# A minibinder for RNA deprotection pyrophosphohydrolase

The target is RNA deprotection pyrophosphohydrolase from Jeotgalibacillus.

Target sequence: MYIFKDFFNKKVELSFDDQPFSESPKHVWIMTRYENKWVMTKHKKRGLEFPGGKVEQGETVEQAARREVREEVGAEISDLYYIGQYKVEGNPSIIKSIFFTEVTHFIEQDHYFETNGPHLLEEDLLVHRNEDQFSFIMKDDVVVHAHLFWEKHLKEREV

Starting binder sequence: MSREEAIDLLEMILYKLAKLSKNYFENPGKSDEEVGKLVQEIFEEIGISQKDSQKLMKLYQRYQSSTDNDEKKEILEQIISLVTDVLYKMEQ

Modelled complex:
């Protein structure tokens, strides 16, 4: 369990346990990777960030994750690996499921909805995430902890 | 203005308020001026509930009347917290 403050100074609780905050979280956030590079989306207003969004009525979190990557990045993905959940305290609280996945191939799309499509990050994420080109979402410590989790548990399995 | 447009605008206002709070002591007078513009934009453009509008007005009145920059920073953080809750309610 990690406890910290987000960009808006709201309390965040992050856990890598199975569904610690909700059995039905309403949001997904997907650490997406392609050929040893992080895959971000160019959000029209916020900047560079990992794909994510709301779970729609009738969707599972896994279905929402695949849909958000397809919509915002224009990509098909392999299996989704569940990482954990984080909860942003508020009235109401926001709970997001965190996944890791890999792109199998990109698809040609006319429209990326709320984004301008994919961006393959050439730079080290943890070194550069605070630069103006990145959304405020990427400036939260959830990115650091999730990246370190991936580095310890998932990166080695891909080698 | 659609609900989605109001959400997007409020999110950008919130981001700007948070940046001003993080840098408040670099230029308190300029920060105070910018906070005032952003709070006015919330009242004029977003269409928040009467209850939340009353809370925001009280916080902003305390902000304007304070002559202590540490206190002003603390009130600004309370404004940011309230506006974040409003944003999350609108996104539900």
């Amino acid at each position: 369990m990690y406890i910290f403050k987000d960009f808006f100074n709201k309390k965040v609780e992050l856990s890598f346990d199975d569904q610690p905050f909700s059995e039905s979280p309403k949001h997904v956030w997907i650490m997406t990777r392609y050929e040893n590079k992080w895959v971000m989306t160019k959000h029209k207003k916020r900047g560079l960030e990992f794909p994510g969004g709301k779970v729609e009525q009738g969707e599972t979190v896994e279905q929402a994750a695949r849909r958000e990557v397809r919509e915002e990045v224009g990509a098909e993905i392999s299996d989704l690996y569940y990482i954990g959940q984080y909860k942003v305290e508020g009235n109401p609280s926001i709970i997001k499921s965190i996944f890791f996945t890999e792109v199998t191939h990109f698809i040609e799309q006319d429209h990326y909805f709320e984004t301008n499509g994919p961006h393959l990050l050439e730079e080290d994420l943890l070194v550069h995430r605070n630069e103006d080109q990145f959304s405020f979402i990427m400036k939260d410590d959830v990115v650091v902890h999730a990246h370190l989790f991936w580095e310890k548990h998932l990166k080695e399995r891909e080698v | 203005m659609s609900r989605e447009e109001a959400i997007d605008l409020l999110e950008m206002i919130l981001y700007k308020l948070a940046k001003l709070s993080k840098n408040y002591f670099e230029n308190p007078g300029k920060s105070d001026e910018e906070v005032g513009k952003l709070v006015q934009e919330i009242f004029e453009e977003i269409g928040i509930s009467q209850k939340d509008s009353q809370k925001l007005m009280k916080l902003y009145q305390r902000y304007q009347s304070s002559t202590d920059n540490d206190e002003k920073k603390e009130i600004l953080e309370q404004i940011i917290s309230l506006v974040t809750d409003v944003l999350y309610k609108m996104e539900q």

All structures and binding effects here are computed, not measured, and may be mistaken.

Design 1. The mutation K19Y, in helix 1 of the starting binder, replaces a lysine that rests against target F7. Predicted affinity falls sharply. The variant has no reliable placement on the target, perhaps because a rigid ring cannot fit beside F7 as a flexible lysine does. The starting binder remains the parent, the design on which the next mutation is made.

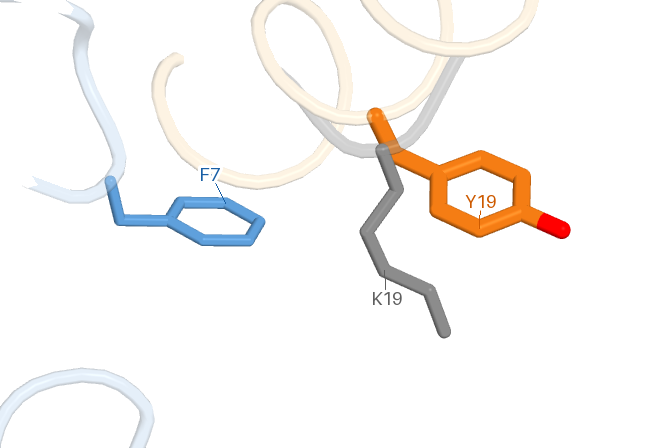
K19Y beside target F7, with the old side chain in gray, the new one in orange and target residues in blue. These views use one predicted model apiece and draw its polar contacts as dashes; a bond that most other predictions lack is treated as absent in the text.

Design 2. Binder T84, in helix 4, lies against target K10 and is changed by T84V. The mutation is predicted to improve binding. Valine keeps the K10 contact and also reaches target F8. It has nearly the shape of threonine, with a methyl in place of the hydroxyl, which probably suits the aromatic ring and the hydrocarbon stem of the lysine. This design becomes the parent.

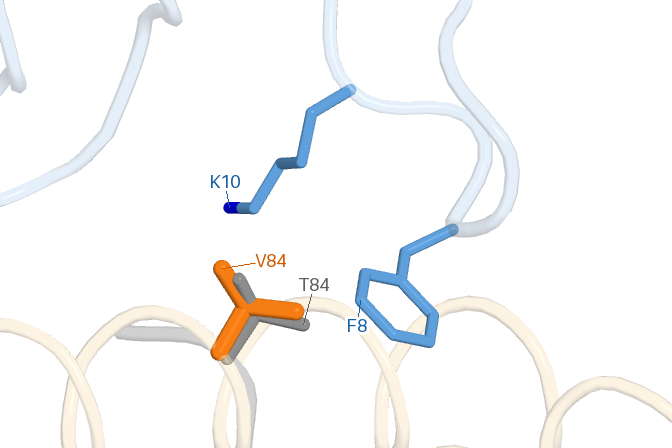
T84V with target F8 and K10.

Design 3. Y15F removes the hydroxyl from a helix 1 tyrosine that touches target F7 and F136. The design is predicted to bind worse than the parent. Phenylalanine still meets both rings, but binder E77 loses a hydrogen bond to target N9, and binder Y88 loses contact with target V88. These losses on the other interface helix suggest a shift in how the binder sits.

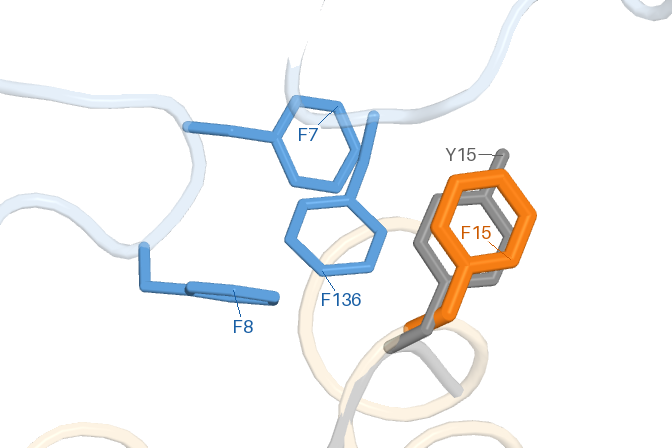
Y15F with target F7, F8 and F136.

Design 4. In helix 4 of the parent, E77 forms a hydrogen bond with target N9. With E77N, predicted affinity falls. Asparagine only grazes N9. Although it can form hydrogen bonds, it is shorter than glutamate and uncharged, and probably cannot span the gap as well.

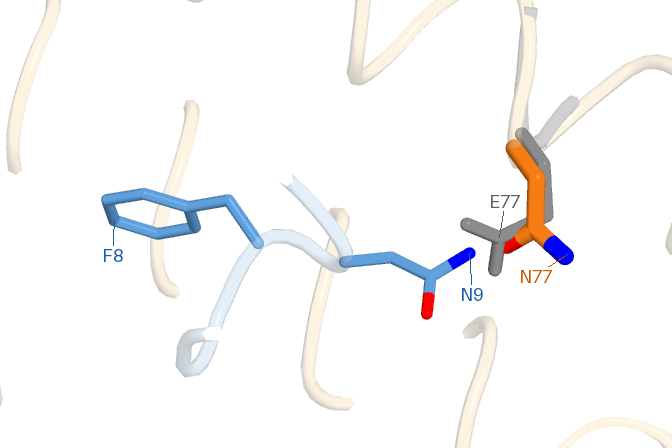
E77N with target F8 and N9.

Design 5. L14Q replaces a helix 1 leucine that sits against target F8. The result is expected to be a much weaker binder, and its position on the target is uncertain. A polar amide is costly to withdraw from water and is likely a poor partner for this hydrophobic ring.

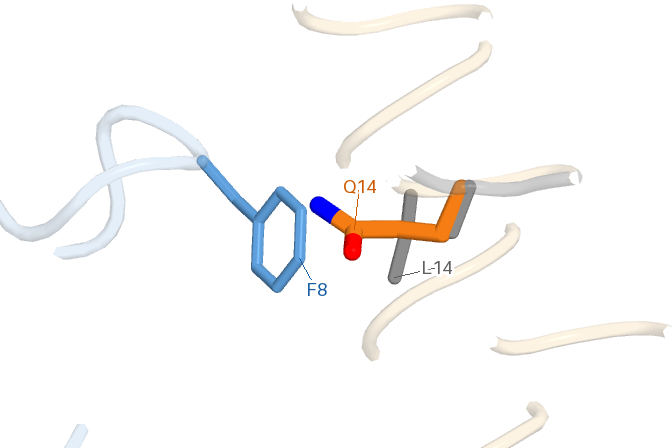
L14Q near target F8, with the variant overlaid on the parent's pose.

Design 6. V84D puts aspartate in place of the valine that contacts target F8 and K10. It is predicted to impair binding severely, and no dependable complex emerges. The nearby lysine might seem to invite an acid, but binder D85 already pairs with it. The order of valine, threonine and aspartate suggests that position 84 needs nonpolar surface.

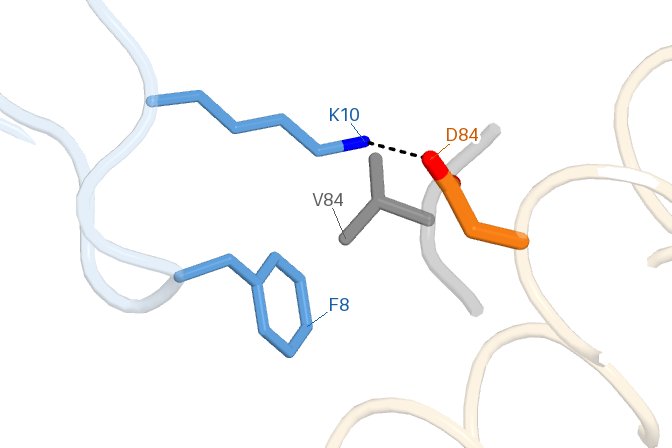
V84D with target F8 and K10.

Design 7. Binder K89, near the end of helix 4, leans on P92 in a target loop. The charge reversal K89E is predicted to bind worse. Glutamate makes only marginal contact with the proline, plausibly because it offers less hydrocarbon than lysine, though the change of charge may also matter.

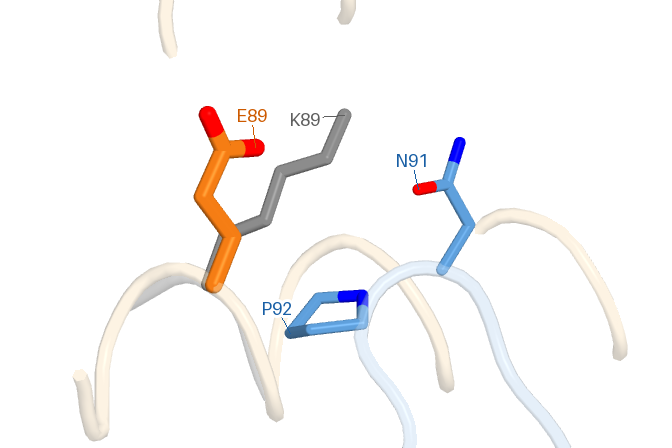
K89E with target N91 and P92.

Design 8. Y88G removes the helix 4 side chain that covers target V88, P92 and I94. Predicted affinity falls steeply, and the model no longer settles on a binding mode. Glycine presumably leaves this hydrophobic patch bare, and it may also loosen the helix.

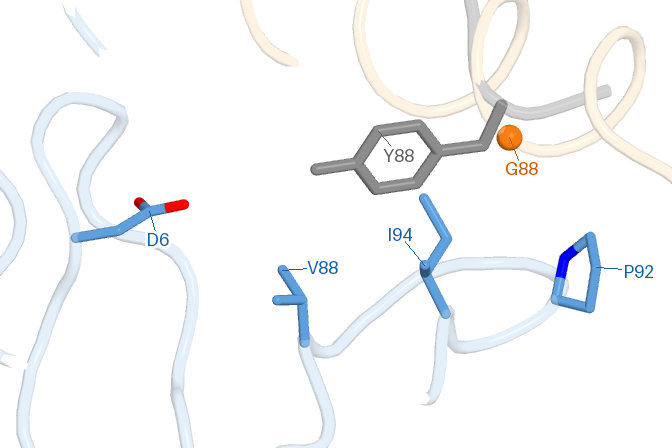
Y88G with target D6, V88, P92 and I94.

Design 9. A18S adds a hydroxyl to the helix 1 alanine nestled against target F7 and F8. This design is expected to be a far weaker binder. No convincing docked structure is found. Small as the change is, it probably pushes a polar group into a tight, nonpolar space with no hydrogen-bonding partner.

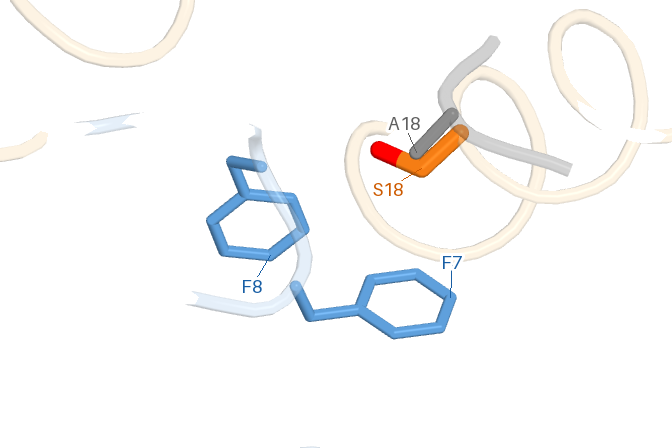
A18S with target F7 and F8.

Design 10. S49T alters a binder loop residue that has no consistent contact with the target. Predicted affinity is essentially unchanged. Threonine also stays clear of the target, as might be expected of a conservative swap away from the interface. The parent still carries only T84V.

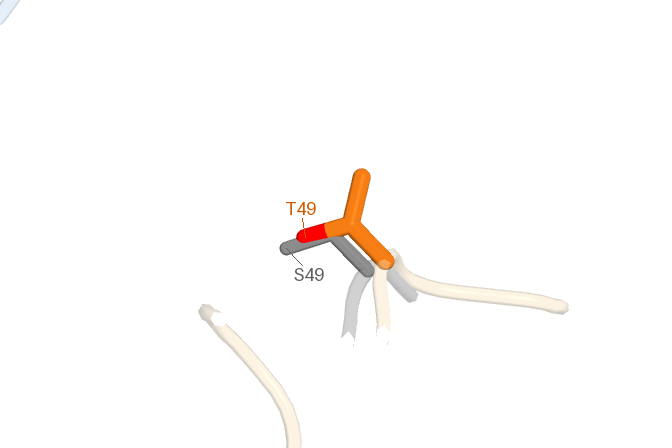
S49T, with no target residue close enough to draw.

Design 11. Y15V exchanges the tyrosine touching target F7 and F136 for a small, branched side chain. Predicted affinity rises. Valine retains both contacts and adds target F8, while binder K19 regains a contact with F7 that the parent lacks. A compact residue may let helix 1 settle more closely against the rings than tyrosine or phenylalanine allows. The new parent carries T84V and Y15V.

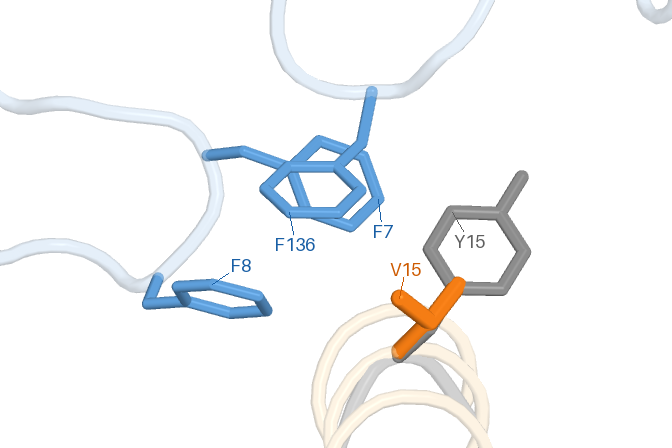
Y15V with target F7, F8 and F136.

Design 12. In this parent, binder Y88 lies across target P92 and I94, and the mutation is Y88T. It is predicted to impair binding greatly, leaving the arrangement of the complex in doubt. Threonine, like glycine, is much smaller than tyrosine, so both results suggest that the patch needs a broad side chain to cover it.

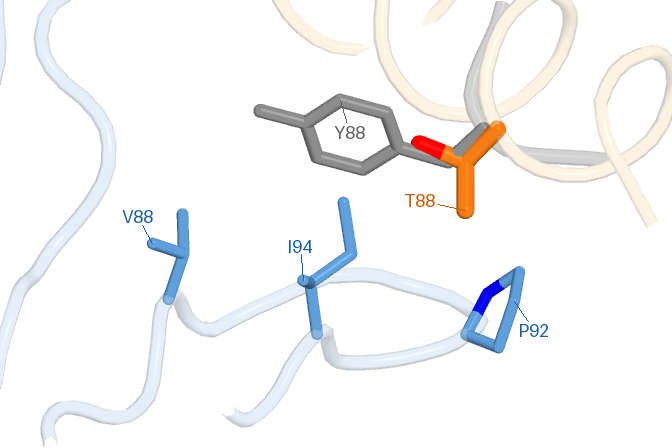
Y88T with target V88, P92 and I94.

Design 13. V15M lengthens the binder side chain that contacts target F7, F8 and F136. The design is predicted to bind much worse. Methionine touches the same rings, but binder K19 loses its contact with F7. Hydrophobicity alone seems insufficient here: methionine, like the aromatic residues, may be too long for the closest fit, although the contacts do not explain so large a drop.

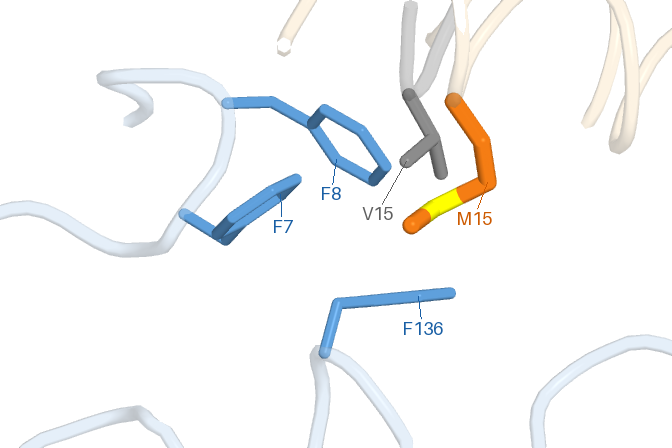
V15M with target F7, F8 and F136.

Design 14. K89I replaces the lysine resting on target P92 with an uncharged, branched residue. It is predicted to bind about as well as the parent. Isoleucine preserves the proline contact that glutamate largely gives up, which suggests that hydrocarbon surface matters more here than positive charge. The parent keeps its lysine.

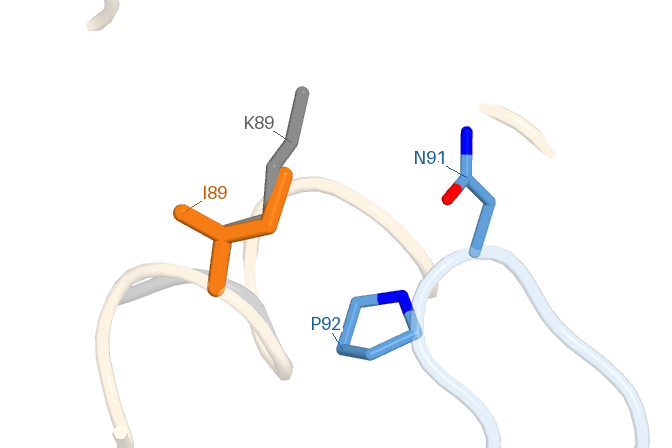
K89I with target N91 and P92.

Design 15. Binder N27 sits in a loop and makes no lasting contact with the target. N27D leaves predicted affinity about where it was. Aspartate likewise finds no regular partner on the target, so the added charge probably has little to act on. The mutation is not carried forward.

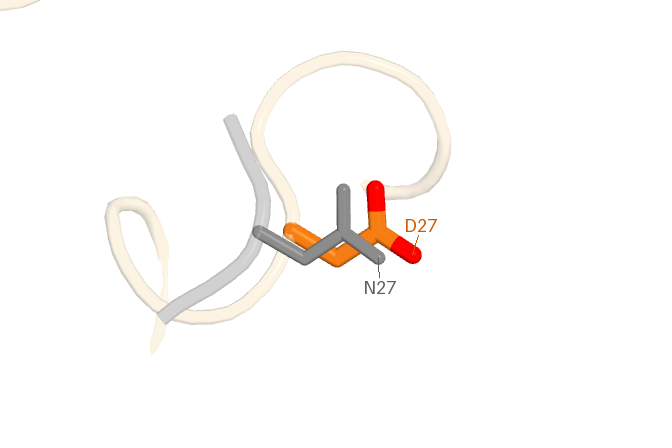
N27D, with no target residue close enough to draw.

Design 16. E91S changes a glutamate at the end of helix 4 whose backbone forms a hydrogen bond with target K54. Predicted affinity falls by a wide margin, and the binder cannot be placed with confidence. Serine has the same backbone atoms, so the known contact does not explain the loss.

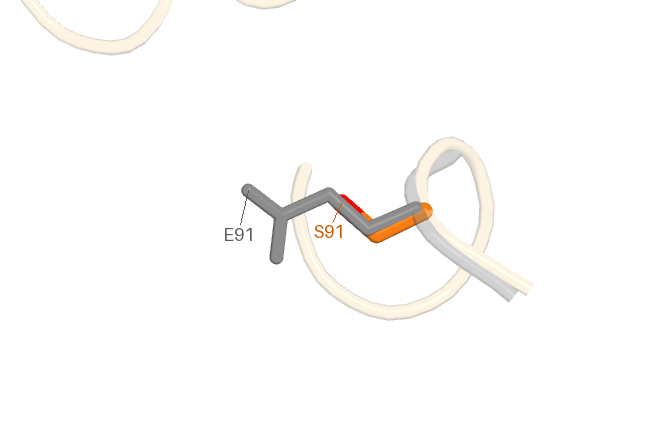
E91S overlaid on the parent's pose, with no target residue close enough to draw.

Design 17. E91A substitutes alanine at the same position, where the parent's backbone bonds to target K54. This too is expected to be a much weaker binder, again without a well-defined complex. Because alanine favors helices, poor helix formation is an unlikely common cause. Both mutations remove a negative charge that may attract K54, but no salt bridge is seen in the parent to confirm this.

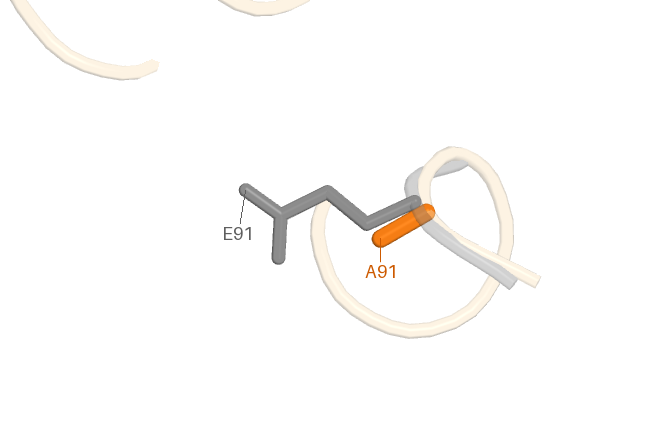
E91A overlaid on the parent's pose, with no target residue close enough to draw.

The best design overall is design 11, which carries T84V and Y15V. It is predicted to bind far better than the starting binder, and its interface is modelled with confidence.

Final binder sequence: MSREEAIDLLEMILVKLAKLSKNYFENPGKSDEEVGKLVQEIFEEIGISQKDSQKLMKLYQRYQSSTDNDEKKEILEQIISLVVDVLYKMEQ

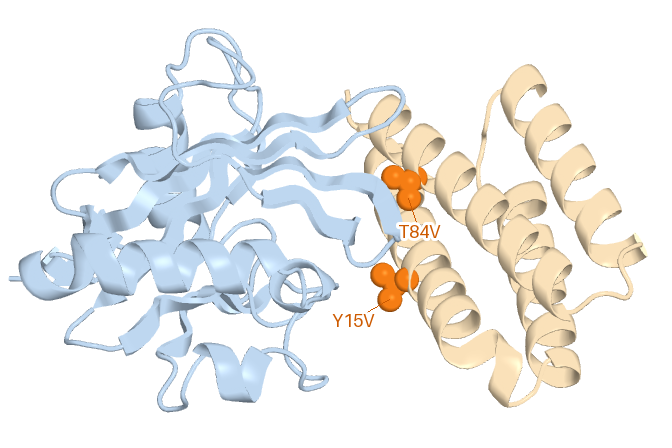
The final complex, with the target in pale blue, the binder in pale orange and the side chains that differ from the start as orange spheres.

Against this target, the predictions favor close nonpolar packing around the loop residues F7 and F8 and the nearby F136. The binder supplies it with L14, V15, A18 and K19 on helix 1, and with I80 and V84 on helix 4. Compact valines do best among the residues tried at 15 and 84. Polar or charged replacements at 14, 18 and 84, longer side chains at 15 and tyrosine at 19 are all disfavored.

At target P92 and I94, the predictions favor a broad side chain, binder Y88, over small ones. Beside it, binder position 89 accepts lysine or isoleucine more readily than glutamate. Binder E91 is best kept, although the reason is unresolved, and glutamate is preferred to asparagine at 77.

Polar contacts complete the modelled interface, though no mutation tests these directly: binder E11 pairs with target R46, binder S81 and D85 engage target K10, and binder K22 and D85 bond to the backbone of target F7 and N91, respectively. Conservative changes at binder loop positions 27 and 49 offer no predicted gain.